Designing a minibinder against a bacterial protein-tyrosine-phosphatase

The binder covers a patch of loops on a protein-tyrosine-phosphatase from Gammaproteobacteria, together with the side of a neighboring helix. This surface mixes exposed aromatic rings with polar and charged groups.

Target sequence: MRILMVCLGNICRSPSAEGVLRHKLKQAGLVDKVFVDSAGIGGWHEGDTPDKRAQKVAKNRGYDISGLGARQIQPDDFSSFDVILGMDHNNIKALKQMPQGSAVIDLFLNYAHAERTEMVDPYYGDMQDFDQMFDLLEVGCDAIIQRLKGQL

Starting binder, 90 residues: MTEEQRKAYIEALKIAFSAGKEDDYEKYKEALKSENPADAVAKLIFDQAEKIGSKLAYIVAKAIIEAAIFDPEEALKNMKEKLREYGFEV

The predicted pose of the binder on its target:
């Protein structure tokens, strides 16, 4: 199973989702069965590490995302991944306008909880907005782990 | 790049220059001619975040990327609404 996390710039939401899910896959003994990565709709952050605020909240919660580098989503991703998860409806709209492959495109929280709720972009906010983002990511990724155990 | 996209990028750039007091319009003209104009212009704007403010830079860069993907006029409208929310005059 191959899962791609996608947001606009690949510096806040999607690398944090990757880090949280990767950590929880390790705790569940699933790292040899499930691969997770992240990418951005746009390429202007290519090679950048995640936003420092995201890195700080992640570290305080026991996740390490400091080694991740931003990348733009590629045409091959639509076939090499089984599931592509956008963080908000604009991400989904952008993904569906690109050349399609075999990957299923869904909203992160809809895939997790069957709820059509967006992950708000925390870039405009403060550390509390980043903490709230990680709260949602942890609950969402726990639900994804349960879903994956039912499929594997 | 469509003519509608080009007009939207130029209007977004004019807003960023006015609010950020940046007057180096010529380097953005070069980015507009690149292989990937939206990413090139967005990167140049975001690199100016120190001068023009990180919220302004992010709002405008995001709008340029969205104008490349979606309706350019709607992306520009959404950009202006967000800028007004943060107290910029547009």
């Amino acid at each position: 199973m191959r899962i791609l996390m996608v947001c606009l710039g690949n510096i806040c939401r999607s690398p944090s989702a990757e880090g949280v899910l990767r950590h929880k896959l390790k705790q569940a003994g699933l790292v040899d069965k499930v691969f997770v990565d992240s990418a951005g709709i746009g390429g202007w952050h290519e090679g950048d590490t995640p936003d420092k605020r995201a890195q700080k909240v992640a570290k305080n919660r026991g996740y390490d995302i400091s080694g991740l580098g931003a990348r733009q989503i590629q045409p091959d991703d639509f076939s090499s991944f089984d599931v592509i998860l956008g963080m908000d409806h604009n991400n989904i709209k952008a993904l569906k306008q690109m050349p399609q492959g075999s990957a299923v495109i869904d909203l992160f929280l809809n895939y997790a909880h069957a709820e059509r709720t967006e992950m708000v972009d925390p870039y405009y906010g403060d550390m509390q907005d980043f903490d709230q983002m990680f709260d949602l990511l942890e609950v969402g990724c726990d639900a994804i782990i349960q879903r994956l155990k039912g499929q594997l | 790049m469509t003519e509608e996209q080009r007009k939207a990028y130029i209007e977004a750039l004019k807003i960023a220059f006015s609010a950020g007091k940046e007057d180096d319009y010529e380097k953005y003209k070069e980015a507009l001619k690149s292989e990937n104009p939206a990413d090139a212009v967005a990167k140049l704007i975001f690199d100016q975040a120190e001068k023009i403010g990180s919220k302004l830079a992010y709002i405008v860069a995001k709008a340029i990327i969205e104008a490349a993907i979606f309706d350019p006029e709607e992306a520009l409208k959404n950009m202006k609404e967000k800028l007004r929310e943060y107290g910029f005059e547009v």

The binder meets the target mainly through its third and fourth helices. All structures and effects here come from computational prediction, not from measurement. Each design is made from, and compared with, the best one so far, called the incumbent. Mutations are always in the binder.

The first design is K55->E, in helix 4, where the lysine only grazes the target's Y124. It is predicted to be deleterious. The model cannot place this binder with confidence, and so faint a contact does little to explain why.

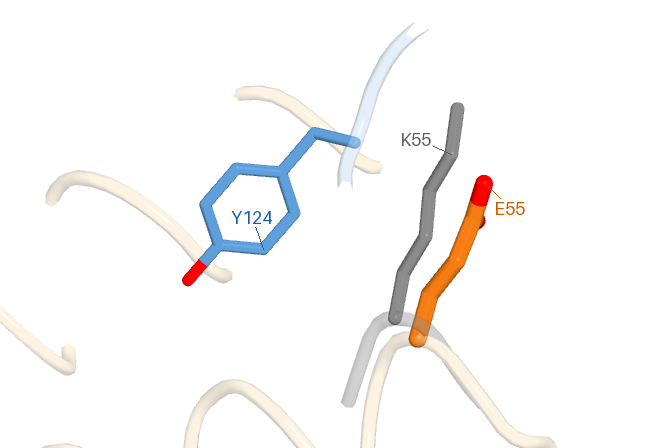
K55->E near the target's Y124, with the old side chain in gray, the new one in orange and the target in blue. Here and below, any dashes link polar atoms that lie close in one sampled model; the discussion ignores those that don't recur across predictions.

F70->I changes a loop residue that lies against the target's N90, K93, A94 and Q97. Predicted binding is weaker, and again no reliable binding mode emerges. Isoleucine branches close to the backbone and may cover this helix face less well than a phenyl ring.

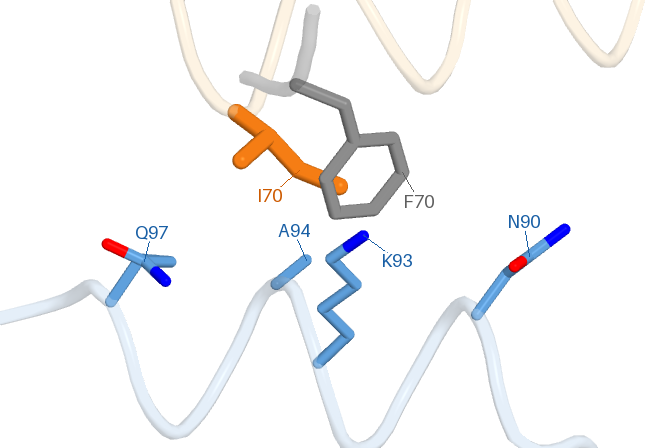
F70->I beside the target's N90, K93, A94 and Q97.

K43->R replaces a helix 3 lysine that brushes the target's W44. The mutation is predicted to be beneficial, and this design becomes the incumbent. Arginine rests against W44, hydrogen-bonds to its backbone and forms a salt bridge with the target's D48. Its long reach and flat, charged tip probably let it serve both neighbors at once.

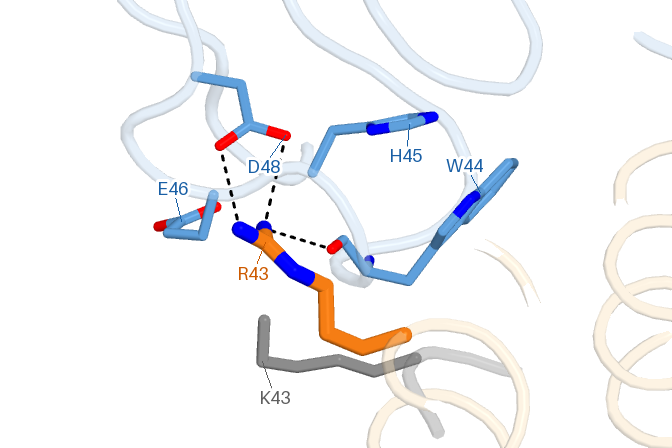
K43->R with the target's W44, H45, E46 and D48.

I65->A shortens a helix 4 side chain that sits against the target's W44. The result is a far poorer predicted binder, with no dependable placement on the target. A lone methyl group likely leaves a gap beside the tryptophan, where isoleucine supplies a greasy surface.

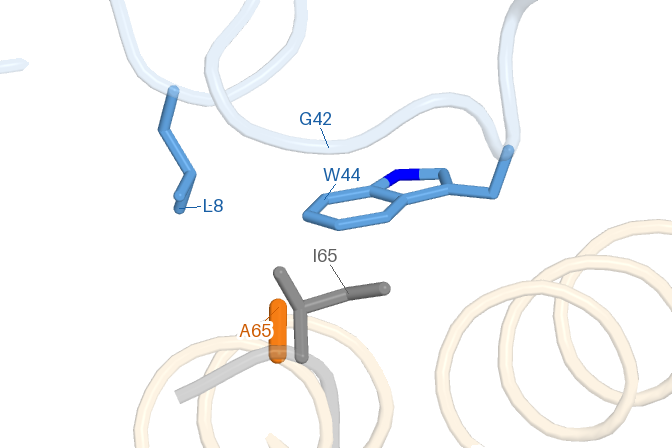
I65->A among the target's L8, G42 and W44.

D39->N alters a helix 3 residue that touches the target's G43 and hydrogen-bonds to its backbone. Predicted binding is stronger, so N39 is carried forward. It keeps both interactions and adds a hydrogen bond to the target's Q72, while the binder's I65 gains contact with the target's G42. An amide can donate as well as accept hydrogen bonds, and may be easier to bury here than a charge.

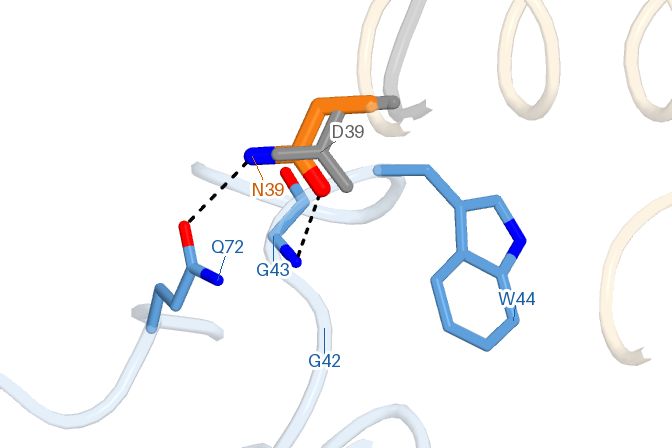
D39->N with the target's G42, G43, W44 and Q72.

A61->V + E66->Y changes helix 4 residues that only skim the target's W44 and N90, respectively. The pair is predicted to be beneficial and joins the incumbent. V61 now meets W44, and Y66 lies against the target's L8 and N90. The binder's K55 also settles against the target's Y124, while I69 loses the target's I41. Better filling of the interface is a plausible cause, though neither mutation can be credited alone.

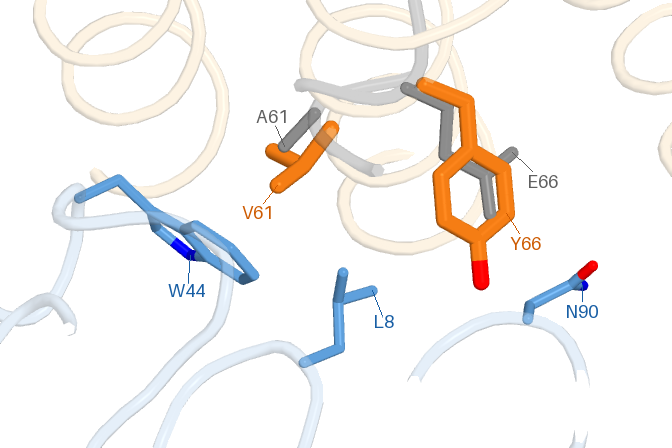
A61->V + E66->Y near the target's L8, W44 and N90.

I69->L swaps a helix 4 residue touching the target's A94 for its isomer. The change is predicted to be neutral, and the incumbent stands. Leucine keeps A94 and reaches the target's I41, but the binder's I65 loses the target's G42. The gain and loss may simply cancel.

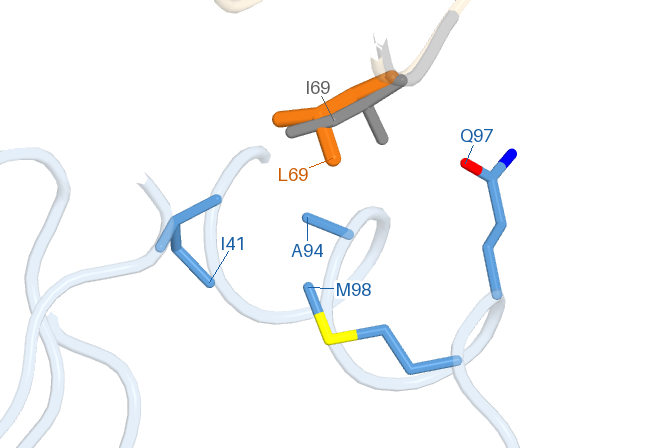
I69->L with the target's I41, A94, Q97 and M98.

K21->E reverses the charge of a loop residue with no consistent target contact. Predicted binding is essentially unchanged, and the mutation is not kept. The glutamate finds no partner on the target either, which probably explains the indifference.

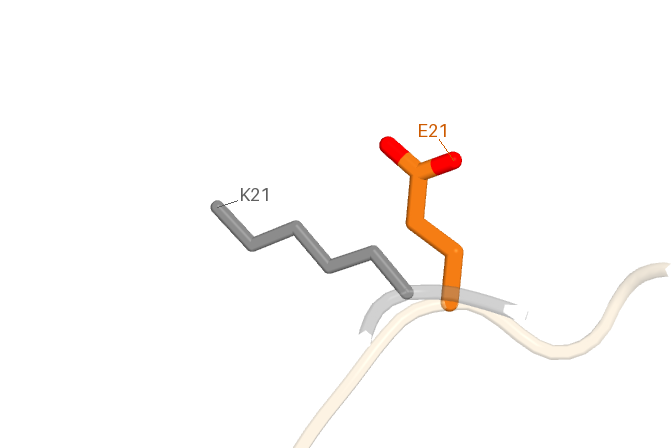
K21->E, with no target residue close enough to be drawn.

R43->N replaces the arginine that engages the target's W44 and D48. Predicted binding is much weaker. Asparagine retains the hydrogen bond to the W44 backbone but loses the snug fit against that residue and the salt bridge. The hydrogen bond alone appears insufficient.

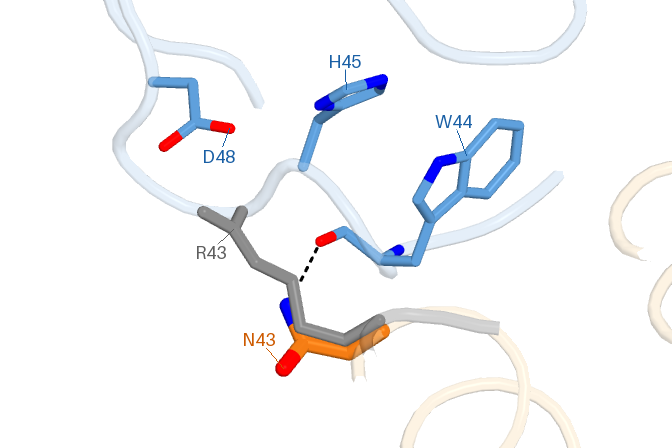
R43->N beside the target's W44, H45 and D48.

N36->Y enlarges a loop residue that lightly touches the target's Q72. It is predicted to be strongly deleterious. The tyrosine makes no lasting contact, and distant interactions shift. The binder's Y58 no longer lies against the target's D121, nor I59 against the target's Y124. Meanwhile, the binder's K55 and Y58 gain backbone hydrogen bonds with Y124, and I65 reaches the target's I41. The binder may be reseated less favorably, but the local contacts do not show why.

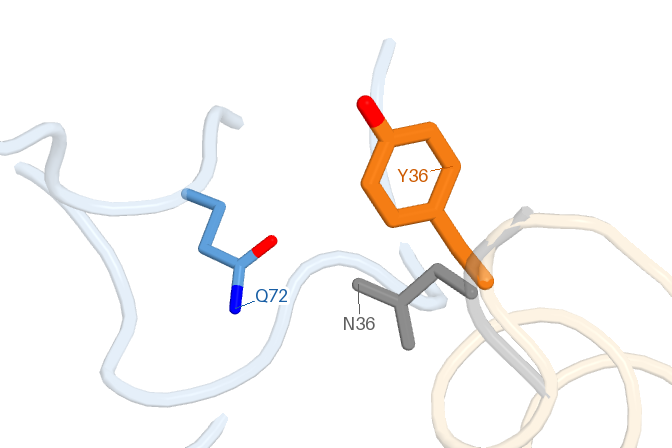
N36->Y near the target's Q72.

R43->Y puts an aromatic ring in place of the arginine that spans the target's W44 and D48. This design is a poorer predicted binder. Tyrosine hardly reaches W44 and makes neither the hydrogen bond nor the salt bridge. Elsewhere, the binder's Y58 and I65 gain the target's L8 and Y66 hydrogen-bonds to the target's N91, while K55 loses the target's Y124. Of the four residues seen at position 43, only arginine pairs with D48, suggesting that charge and geometry matter together.

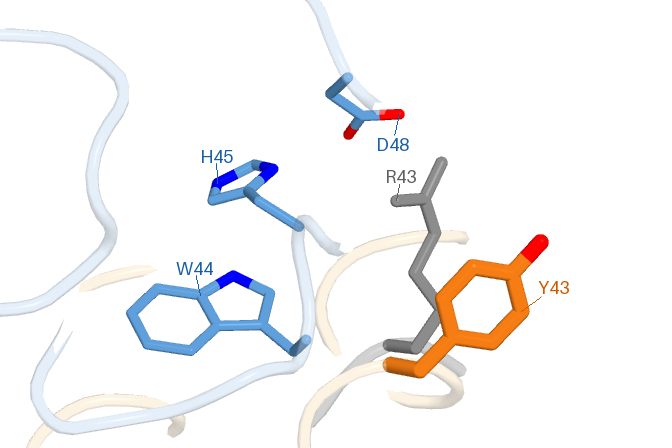
R43->Y beside the target's W44, H45 and D48.

A42->I + F46->N + K62->F changes both main helices. In the incumbent, A42 touches the target's W44, F46 its W44, H45 and Y123, and K62 its L8. Predicted binding is far weaker, and the model finds no convincing arrangement of the complex. Crowding at 42 or 62 and loss of the ring at 46 are all possible causes that this design cannot separate.

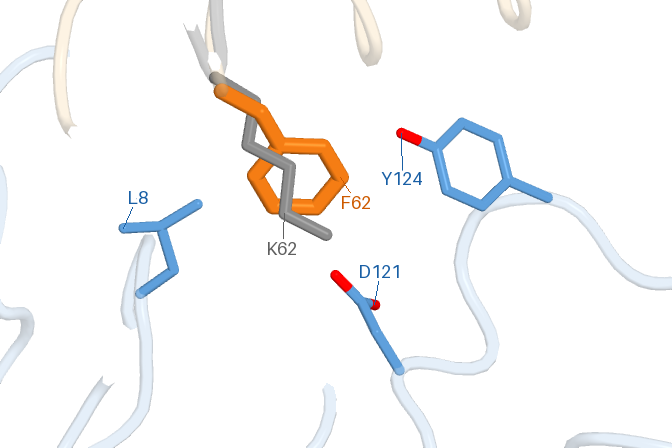
K62->F, with the variant laid onto the earlier design's pose, near the target's L8, D121 and Y124.

Y58->F removes the hydroxyl from a helix 4 tyrosine that hydrogen-bonds to the target's D121 and rests against D121, Y123 and Y124. The mutation is predicted to be deleterious. Phenylalanine keeps both target tyrosines and adds the target's L8, and the binder's I69 gains the target's Q97. Contact with D121 disappears, however, suggesting that the hydroxyl is worth more than the extra packing.

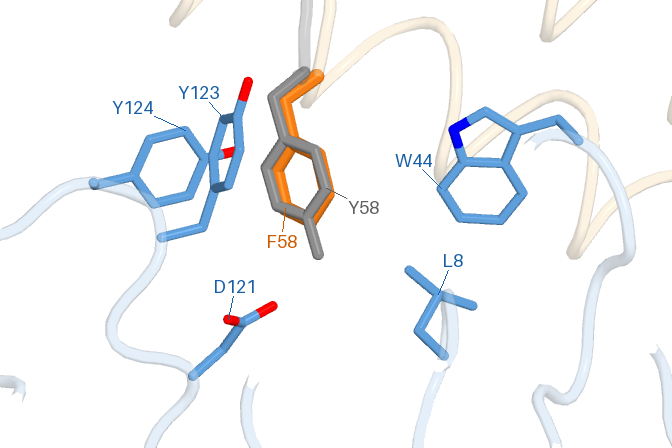
Y58->F among the target's L8, W44, D121, Y123 and Y124.

F46->Y + A49->E + F70->L comes next. F46 touches the target's W44, H45 and Y123, A49 in helix 3 has no regular partner, and F70 now covers the target's K93, A94 and Q97. The combination is a better predicted binder and becomes the incumbent. Y46 keeps W44 and H45, E49 hydrogen-bonds to Y123, and L70 keeps K93 and Q97. The binder's Y58 and I65 also gain the target's L8, and I65 its I41. The new hydrogen bond may help, but no single mutation is isolated. Leucine is at least tolerated at 70 in this company, so the earlier isoleucine result may reflect shape more than a need for a ring.

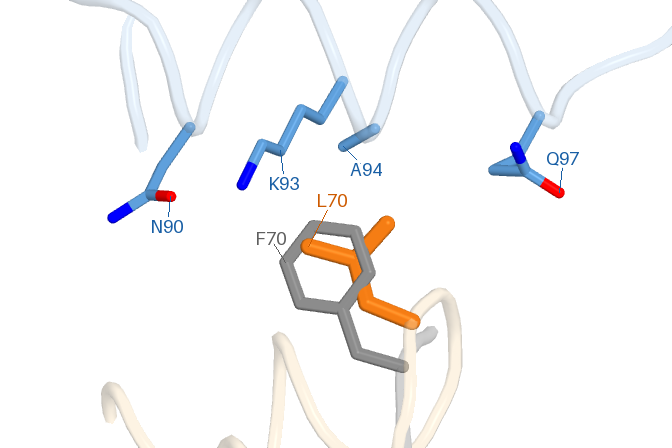
F70->L beside the target's N90, K93, A94 and Q97.

Y46->Q + Y58->S + K62->P replaces Y46, which touches the target's W44 and H45; Y58, which meets its L8, D121, Y123 and Y124; and K62, which lies against its L8. Predicted binding is weaker, and the incumbent stays. Q46 hydrogen-bonds to W44, Y123 and Y124, and P62 still touches L8, but S58 retains only Y124. The binder's E49 and A57 gain Y124 as I59 loses it, and N39 gains W44. Losing aromatic bulk and the D121 hydrogen bond could outweigh these additions, and proline may strain helix 4.

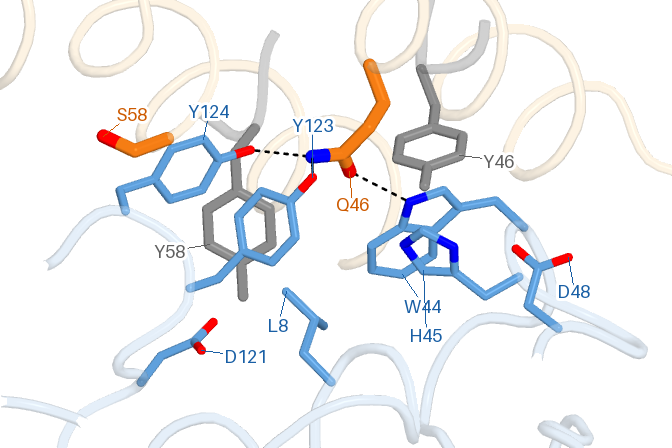
Y46->Q + Y58->S with the target's L8, W44, H45, D48, D121, Y123 and Y124.

The best design overall carries D39->N + K43->R + F46->Y + A49->E + A61->V + E66->Y + F70->L. It is a far better predicted binder than the start, and its interface is modelled with confidence.

Final binder: MTEEQRKAYIEALKIAFSAGKEDDYEKYKEALKSENPANAVARLIYDQEEKIGSKLAYIVVKAIIYAAILDPEEALKNMKEKLREYGFEV

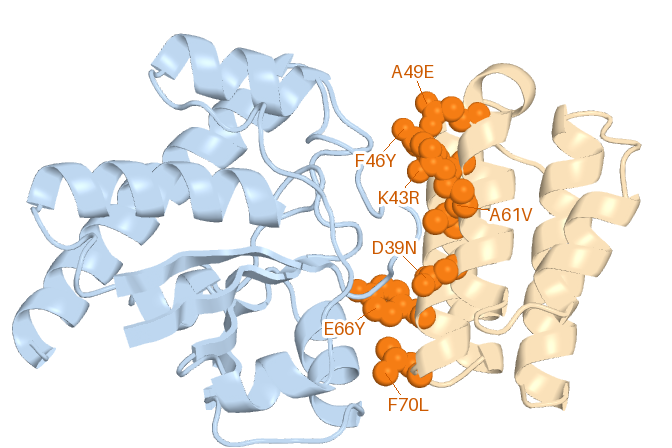
The final complex, with the target in pale blue, the binder in pale orange and side chains that differ from the start as orange spheres.

The predictions favor a binder that surrounds the target's W44, using A42, R43, Y46, V61 and especially a bulky hydrophobic residue such as I65. They also favor well-placed polar groups: arginine at 43 for the target's D48 and W44 backbone, an amide at 39 for its G43 and Q72, and tyrosine at 58 for its D121. The binder's Y66 against the target's L8 and N90, and E49 bonded to its Y123, fit this picture, though each is tested only alongside other mutations. Aliphatic residues at 69 and 70 cover the target helix bearing K93, A94 and Q97, and position 69 accepts leucine or isoleucine.

The predictions argue against shrinking I65, replacing R43, removing the Y58 hydroxyl or placing isoleucine at 70. Designs with a small polar residue at 46 and no lysine at 62 also fare poorly, although the blame is unresolved. Even the edge of the interface needs care, since glutamate at 55 and tyrosine at 36 both weaken predicted binding.